What a nanobody needs to grip an SCP2 domain-containing protein from Actinomycetes

The surface at stake here is a mixed patch on the target, an SCP2 domain-containing protein from Actinomycetes. Helices supply the target's Ala67, Lys68, Trp70, Gly71, Ser72, Phe81, Leu84, Leu85 and Arg88; strands supply Lys76, Leu77 and Glu78; loops add Arg16, Gly73 and Leu91. A binder therefore meets greasy side chains, several positive charges and, around Gly71, exposed backbone.

Target sequence, possibly one domain of the protein: MGEATALDRSVSCHVRDLDVTFVGRMRDGRIEVHDTLQGPPAEKAQIRLAMTGDDLVALVGGELNFAKAWGSGRVKLEAGFRDLLQLRKLL

The binder is a nanobody, a single antibody domain that usually reaches its target through three variable loops, CDR1, CDR2 and CDR3. Residues are numbered straight along each chain, not by an antibody scheme.

Starting nanobody sequence: EVQLVESGGGVVQPGGSLRLSCVASRIISSIDAMAWYRQTPGNQRDWLATINDYGFKVYADSVKGRFTVSRDNAKNTVYLQMNSLRPEDTALYYCRDQYYEYWGQGTLVTVSS

Every structure and every outcome below is computed, not measured, so real binding could differ from what the models say. The starting design is the first template, and the modelling does not settle on a trustworthy placement for it. Until that changes, its contacts cannot be read.

Does the variant with Tyr54 to Trp, Tyr59 to Gln and Gln98 to Lys weaken or strengthen the association of the binder with the target?

Result: Weakens it, by prediction, and the starting design stays the template. Positions 54 and 59 lie in CDR2 and position 98 in CDR3. The candidate swaps one aromatic for a larger one, turns another into a polar amide, and puts a positive charge where a neutral amide was. Neither template nor candidate has a reliable placement, so the contacts don't explain the drop, and the three replacements cannot be told apart.

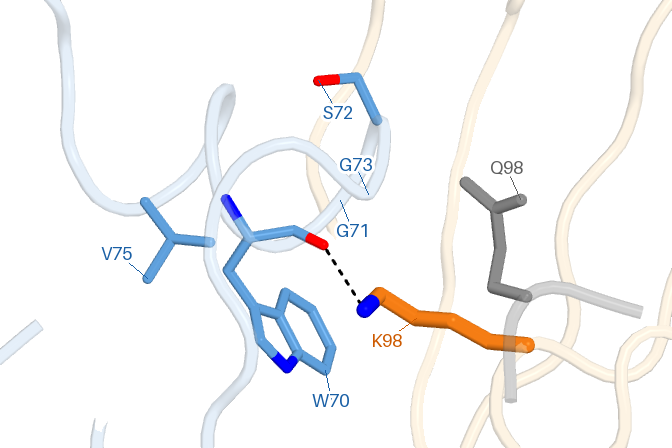
Close-up of Gln98 to Lys, with the old side chain in gray, the new one in orange and the target's Trp70, Gly71, Ser72, Gly73 and Val75 in blue. These views use one predicted model apiece and draw its polar contacts as dashes; the text goes by what most predictions agree on, which may be fewer bonds.

Does Gln98 to Thr leave binding unchanged?

Result: No, predicted binding goes down, and the template is kept. This is a single replacement in CDR3, so the loss belongs to it alone. Thr is shorter than Gln and carries a hydroxyl in place of the amide. That shorter reach may matter, but this is only an inference, since neither version is placed with confidence.

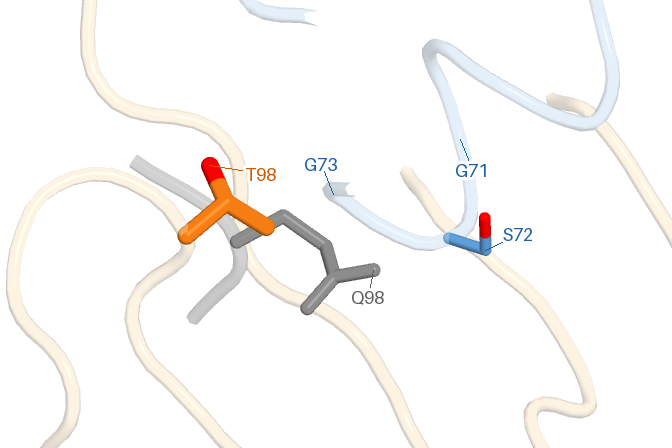
Close-up of Gln98 to Thr, with the target's Gly71, Ser72 and Gly73.

Does Val58 to Trp improve binding to the target?

Result: No, the model expects it to make binding worse, so the template does not change. Val58 sits in CDR2, and the replacement trades a compact greasy side chain for a very large aromatic one. Size is the likeliest problem, though without a dependable placement no contact can confirm it.

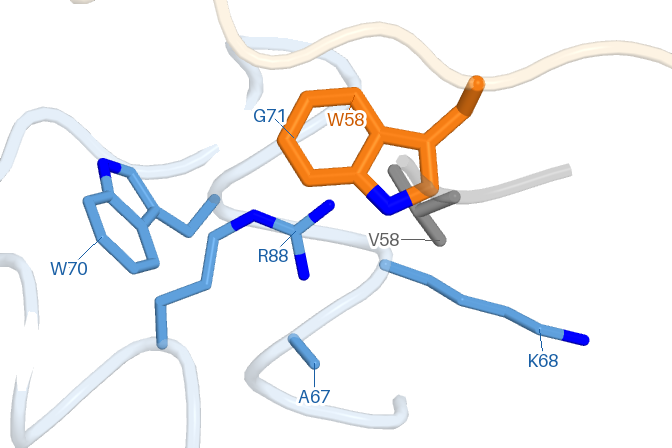
Close-up of Val58 to Trp, with the target's Ala67, Lys68, Trp70, Gly71 and Arg88.

Is the candidate with Tyr54 to Thr, Tyr99 to Ile and Tyr100 to Arg something I'd regret ordering, binding-wise?

Result: No, predicted binding improves, and this candidate becomes the template. It also brings a placement clear enough to read. In CDR2, the binder's Thr54 rests against the target's Phe81. In CDR3, Ile99 makes only light contact with the target's Lys76, and Arg100 has no lasting contact at all. Three large aromatics have given way to a small side chain, a greasy one and a charged one. Because they changed together, the gain can't be assigned to any one of them.

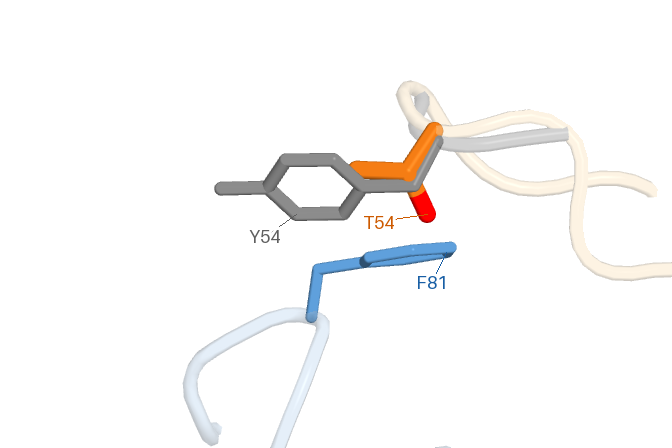
Close-up of Tyr54 to Thr, the old binder laid onto the new pose, with the target's Phe81.

Which direction does the affinity for the target move with Ala33 to Leu?

Result: Downward, and by a large margin in the prediction; the template stays. Ala33, in CDR1, lies against the target's Trp70. With Leu there, the reliable placement disappears. The likely reason is bulk: Leu is also greasy, so a lack of hydrophobic character is not the issue, but it needs more room than Ala.

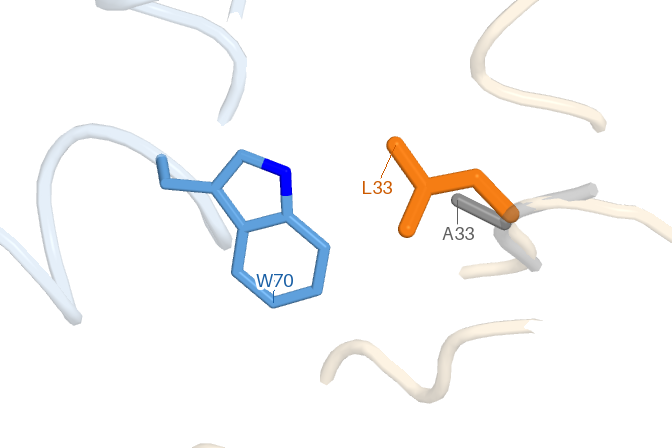
Close-up of Ala33 to Leu, the variant laid onto the earlier design's pose, with the target's Trp70.

Does the Thr50 to Ser variant weaken or strengthen the association of the binder with the target?

Result: Weakens it, according to the model, and the template is retained. In CDR2, Thr50 does two jobs: it nestles against the target's Trp70 and Gly71, and its side chain hydrogen-bonds to the backbone of that Gly71. Ser keeps the hydroxyl but lacks Thr's methyl group. The candidate has no dependable placement, which suggests that the small greasy part of Thr50 matters as well as the polar part.

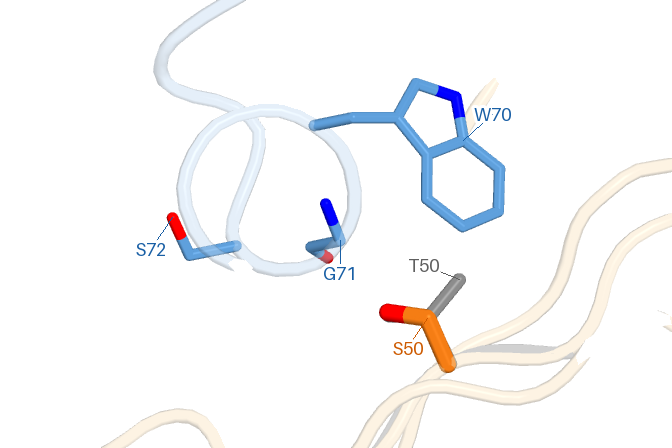
Close-up of Thr50 to Ser, the variant laid onto the earlier design's pose, with the target's Trp70, Gly71 and Ser72.

Does Phe56 to Asp leave binding unchanged?

Result: No, predicted binding goes down sharply, and the template stands. Phe56, in CDR2, leans on the target's Trp70 and on Arg88. Asp could in principle attract the positive Arg88, yet the modelled placement is lost. The inference is that a small charged side chain cannot replace the broad greasy surface that Phe offers to Trp70.

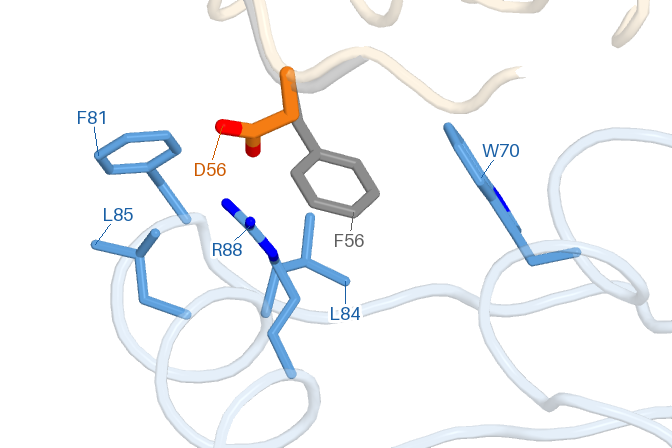
Close-up of Phe56 to Asp, the variant laid onto the earlier design's pose, with the target's Trp70, Phe81, Leu84, Leu85 and Arg88.

Does Thr54 to Val improve binding to the target?

Result: Yes, in the prediction, and the candidate becomes the new template. Thr54 touches only the target's Phe81. Val54 covers Phe81, Leu84 and Leu85, and its backbone hydrogen-bonds to the target's Arg88. Elsewhere, the binder's Phe56 now reaches the target's Ala67, and the backbone of Ile99 bonds to Lys76. Val is about the size of Thr but has no hydroxyl, so a fully greasy side chain probably suits this greasy corner better.

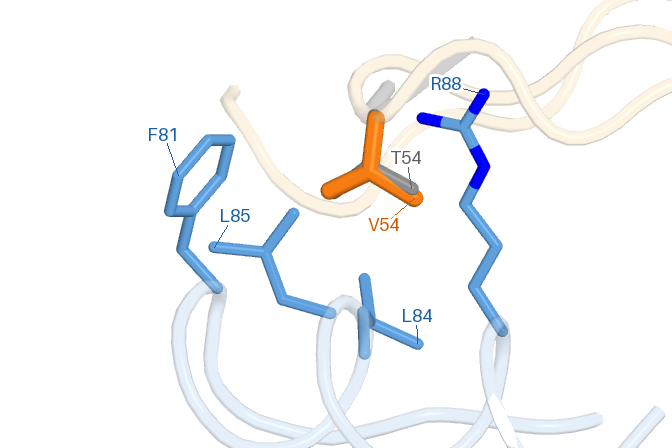
Close-up of Thr54 to Val, the old binder laid onto the new pose, with the target's Phe81, Leu84, Leu85 and Arg88.

Is Asp53 to Ser something I'd regret ordering, binding-wise?

Result: No, the model predicts better binding, and Ser53 is carried forward in the template. Asp53, next door in CDR2, makes slight contact with the target's Phe81. Ser53 does much the same and also grazes Leu84. The contacts change little, so the benefit more likely comes from removing a negative charge beside greasy target residues.

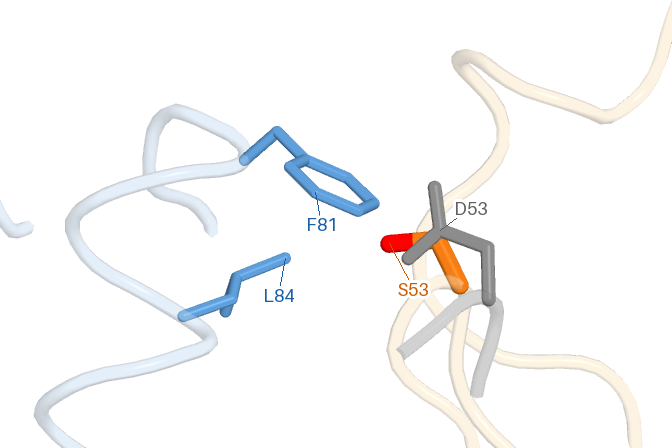
Close-up of Asp53 to Ser, with the target's Phe81 and Leu84.

Which direction does the affinity for the target move with Tyr59 to Glu?

Result: Nowhere; the predicted affinity stays about where it was, and the template keeps Tyr59. This CDR2 residue only grazes the target's Lys68, and Glu59 does the same. Even a change from a neutral aromatic to a negative charge makes little difference, which suggests that this position sits at the margin of the interface.

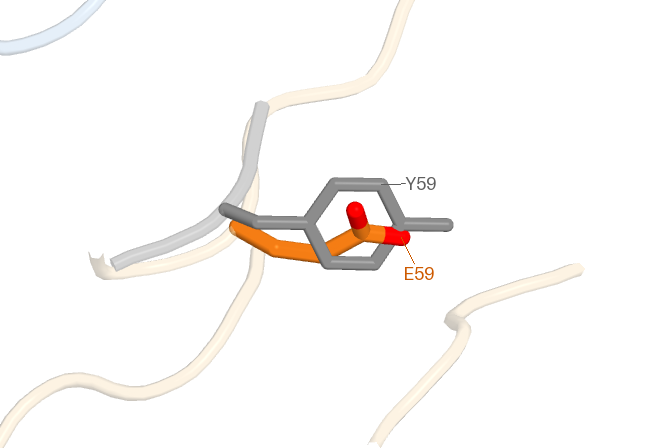
Close-up of Tyr59 to Glu, where no target residue is close enough to be drawn.

Does the variant with Thr50 to Ile, Val58 to Leu and Tyr59 to Gln weaken or strengthen the association of the binder with the target?

Result: Weakens it greatly, by prediction, and the template is unchanged. All three positions are in CDR2. Before the change, Thr50 touches Trp70 and Gly71 of the target and bonds to the Gly71 backbone; Val58 sits against Ala67, Lys68 and Trp70; Tyr59 only brushes Lys68. Afterwards, no trustworthy placement remains. Ile50 has no hydroxyl to make the Thr50 bond, which may be part of the cause, but Leu58 and Gln59 changed with it and the blame cannot be divided.

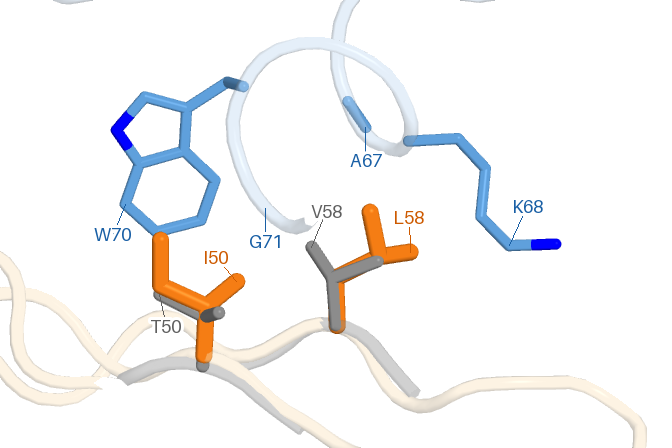
Close-up of Val58 to Leu and Thr50 to Ile, the variant laid onto the earlier design's pose, with the target's Ala67, Lys68, Trp70 and Gly71.

Does Ile28 to Thr leave binding unchanged?

Result: No, predicted binding goes up, and Thr28 joins the template. Position 28 is in CDR1, and neither Ile nor Thr there keeps a lasting contact with the target. What does appear is a salt bridge between the binder's Glu101, in CDR3, and the target's Arg16. The contacts don't show how a change at position 28 would bring that about, so the reason for the gain stays open.

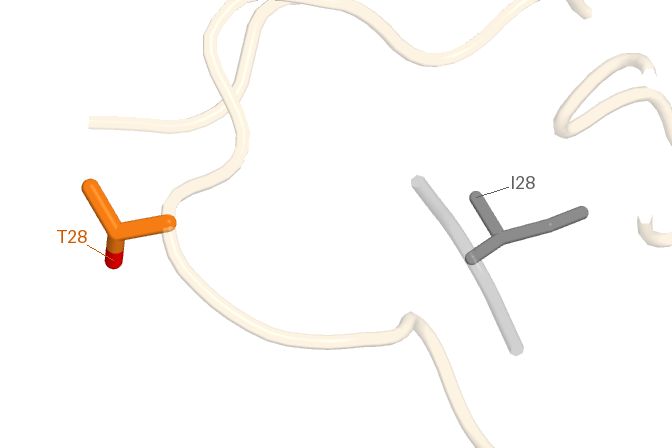
Close-up of Ile28 to Thr, the old binder laid onto the new pose, where no target residue is close enough to be drawn.

Does Asn52 to Phe improve binding to the target?

Result: No, it makes predicted binding much worse, and the template holds. Asn52, in CDR2, lies against the target's Trp70. Phe52 still does, and adds Gly71. Its neighbors pay for it: the binder's Ala33 and Thr50 lose their packing against Trp70, and Val54 loses its packing against Arg88. The larger ring probably crowds out contacts that the smaller Asn allows.

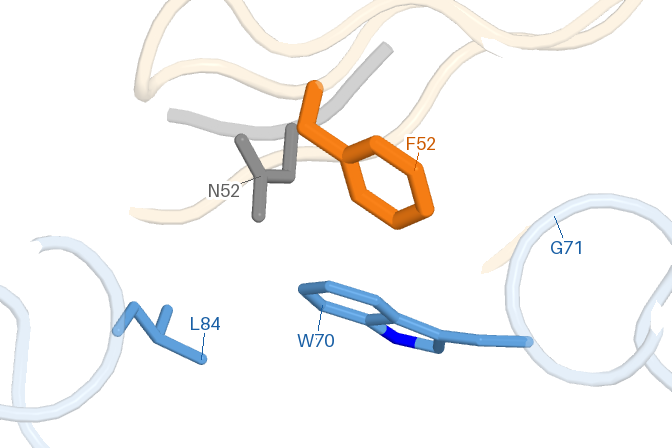
Close-up of Asn52 to Phe, with the target's Trp70, Gly71 and Leu84.

Is Gln98 to Glu something I'd regret ordering, binding-wise?

Result: Probably; the model has binding getting far worse, and the template keeps Gln98. With a readable template, the role of this CDR3 residue is visible: its side chain hydrogen-bonds to the backbone of the target's Gly71. Glu is nearly the same size but carries a negative charge in place of a neutral amide, and the placement is lost. Here the change in charge, not in length, is the likely cause.

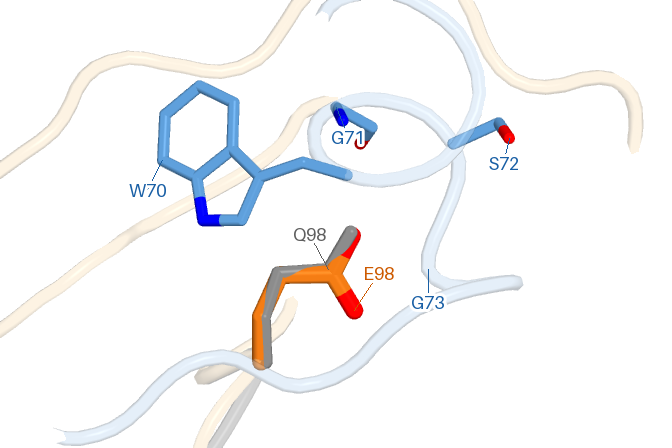
Close-up of Gln98 to Glu, the variant laid onto the earlier design's pose, with the target's Trp70, Gly71, Ser72 and Gly73.

Which direction does the affinity for the target move with Ser53 to Asp?

Result: Downward, and steeply, in the prediction; Ser53 remains in the template. Both side chains lie against the target's Phe81, so local contact hardly separates them. Further away, the salt bridge between the binder's Glu101 and the target's Arg16 is gone, while Ile99 gains packing against Lys76. As with the opposite replacement earlier, a negative charge beside Phe81 seems to be a poor fit.

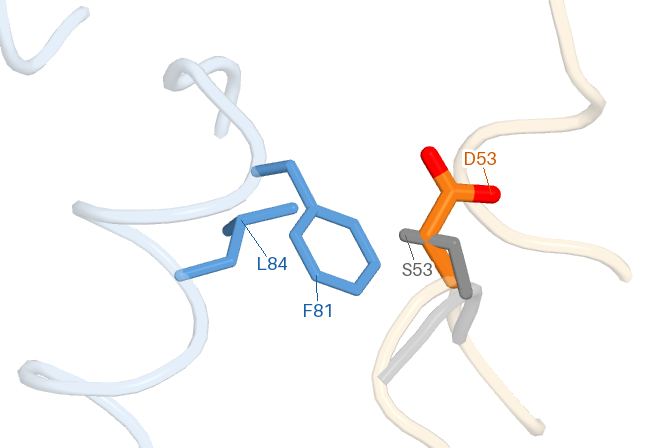
Close-up of Ser53 to Asp, with the target's Phe81 and Leu84.

Does the Phe56 to Asn variant weaken or strengthen the association of the binder with the target?

Result: Weakens it, and the predicted loss is large, so the template stays. Phe56 now covers the target's Ala67, Trp70, Arg88 and Leu91. Asn56 touches only Arg88, to which it also hydrogen-bonds. The binder's Trp47 loses its packing against Lys68, and Glu101 loses its salt bridge with Arg16 and its packing against Lys76. One new polar bond apparently does not make up for the greasy coverage given away.

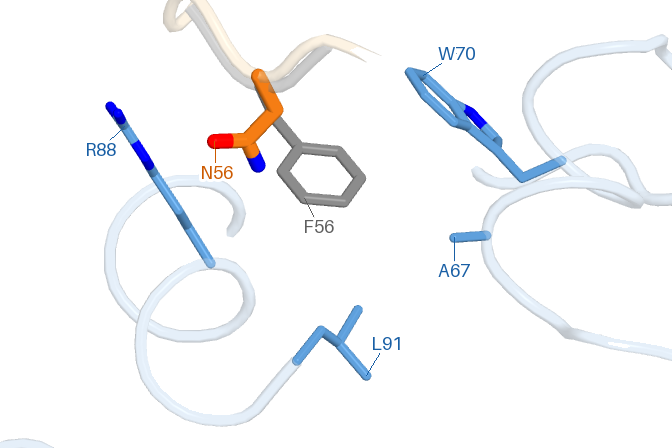
Close-up of Phe56 to Asn, with the target's Ala67, Trp70, Arg88 and Leu91.

Does Val54 to Glu leave binding unchanged?

Result: No, predicted binding drops a long way, and Val54 is kept. Val54 covers the target's Phe81, Leu84, Leu85 and Arg88, and its backbone bonds to Arg88. Glu54 holds on to Phe81 alone. The binder's Phe56 shifts too, gaining Phe81 and Leu84 but losing Ala67 and Leu91, and Glu101 no longer packs against Lys76. A charged side chain is probably a bad match for a pocket of Phe and Leu, even with Arg88 close by.

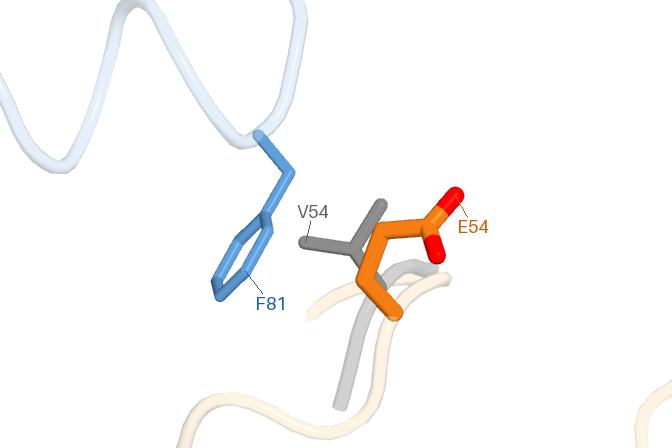
Close-up of Val54 to Glu, the old binder laid onto the new pose, with the target's Phe81.

Does Ser53 to Thr improve binding to the target?

Result: No, it's roughly neutral in the prediction, and the template keeps Ser53. Either residue rests against the target's Phe81. Both are small, uncharged and carry a hydroxyl, which fits the idea that charge matters more here than one extra methyl group.

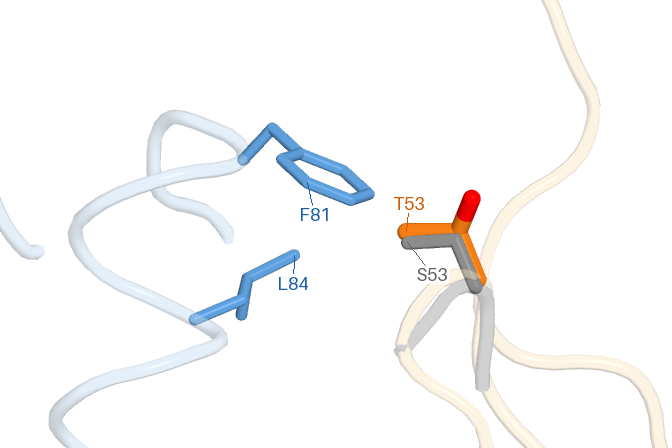
Close-up of Ser53 to Thr, with the target's Phe81 and Leu84.

Is Thr50 to Trp something I'd regret ordering, binding-wise?

Result: Probably; predicted binding gets far worse, and the template keeps Thr50. Thr50 fits against the target's Trp70 and Gly71 while bonding to the Gly71 backbone. Trp is far bulkier and has no hydroxyl, and no reliable placement survives. Either difference could be to blame.

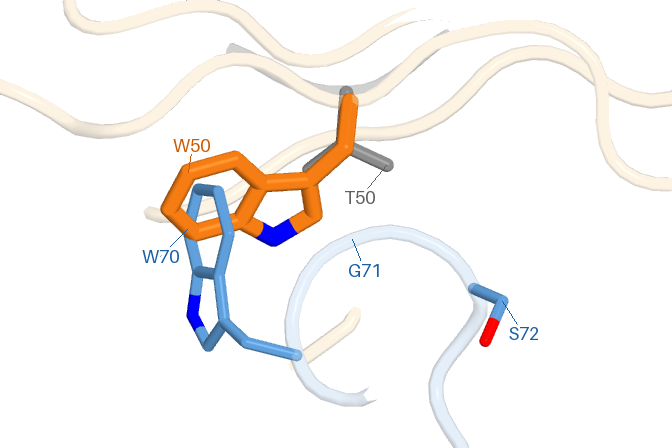
Close-up of Thr50 to Trp, the variant laid onto the earlier design's pose, with the target's Trp70, Gly71 and Ser72.

The best design is therefore the template that took on Thr28. Relative to the start it carries Ile28 to Thr, Asp53 to Ser, Tyr54 to Val, Tyr99 to Ile and Tyr100 to Arg. It is predicted to bind far better than the starting design, and its modelled placement is a confident one.

Final nanobody sequence: EVQLVESGGGVVQPGGSLRLSCVASRITSSIDAMAWYRQTPGNQRDWLATINSVGFKVYADSVKGRFTVSRDNAKNTVYLQMNSLRPEDTALYYCRDQIREYWGQGTLVTVSS

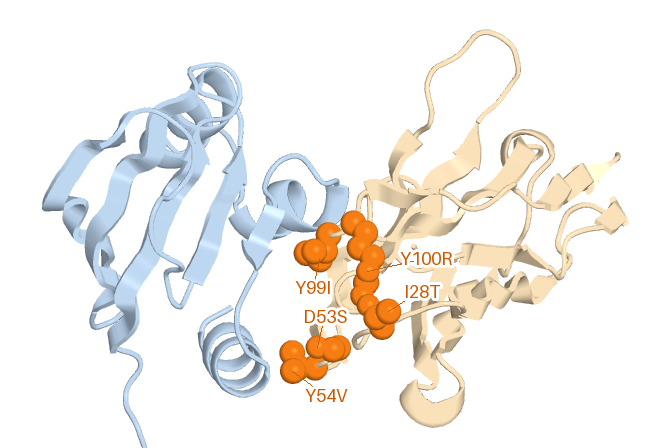
The whole final complex, with the target in pale blue, the binder in pale orange and the side chains that differ from the start as orange spheres.

What does this target want from a binder? The predictions favor a CDR2 that presents compact, well-matched side chains to the helices. Position 54 does best with a greasy Val against the target's Phe81, Leu84 and Leu85; Thr is weaker there and Glu much worse. Position 56 calls for the broad aromatic surface of Phe, since both Asp and Asn cost a great deal. Position 53 accepts Ser or Thr but not a negative charge.

Around the target's Trp70 and Gly71, the predictions favor small side chains and precise polar ones. Thr50 appears to need both its methyl and its hydroxyl, as Ser, Trp and an Ile-containing combination all fall short. Ala33 and Asn52 are best left small. Val58 looks well sized, because Trp is worse, although Leu was tried only alongside other replacements. Gln98 is worth keeping for its bond to the Gly71 backbone: Thr and Glu both lose ground, as does a combination containing Lys.

At the edge, the final model pairs the binder's Glu101 with the target's Arg16 and Lys76, and Asp61 with Lys68. Negative charges make sense opposite those positive ones, but neither position was varied. The same goes for Tyr37 and Trp47, which bond to the backbone of Ser72 and Gly71. The backbone of Ile99 bonds to Lys76, though the value of Ile itself was never separated from its partners. Position 59 looks tolerant of Glu, and Thr28 helps for reasons the contacts leave unclear. Above all, the predictions advise against placing charge beside Phe81 and the leucines, or crowding bulk in against Trp70.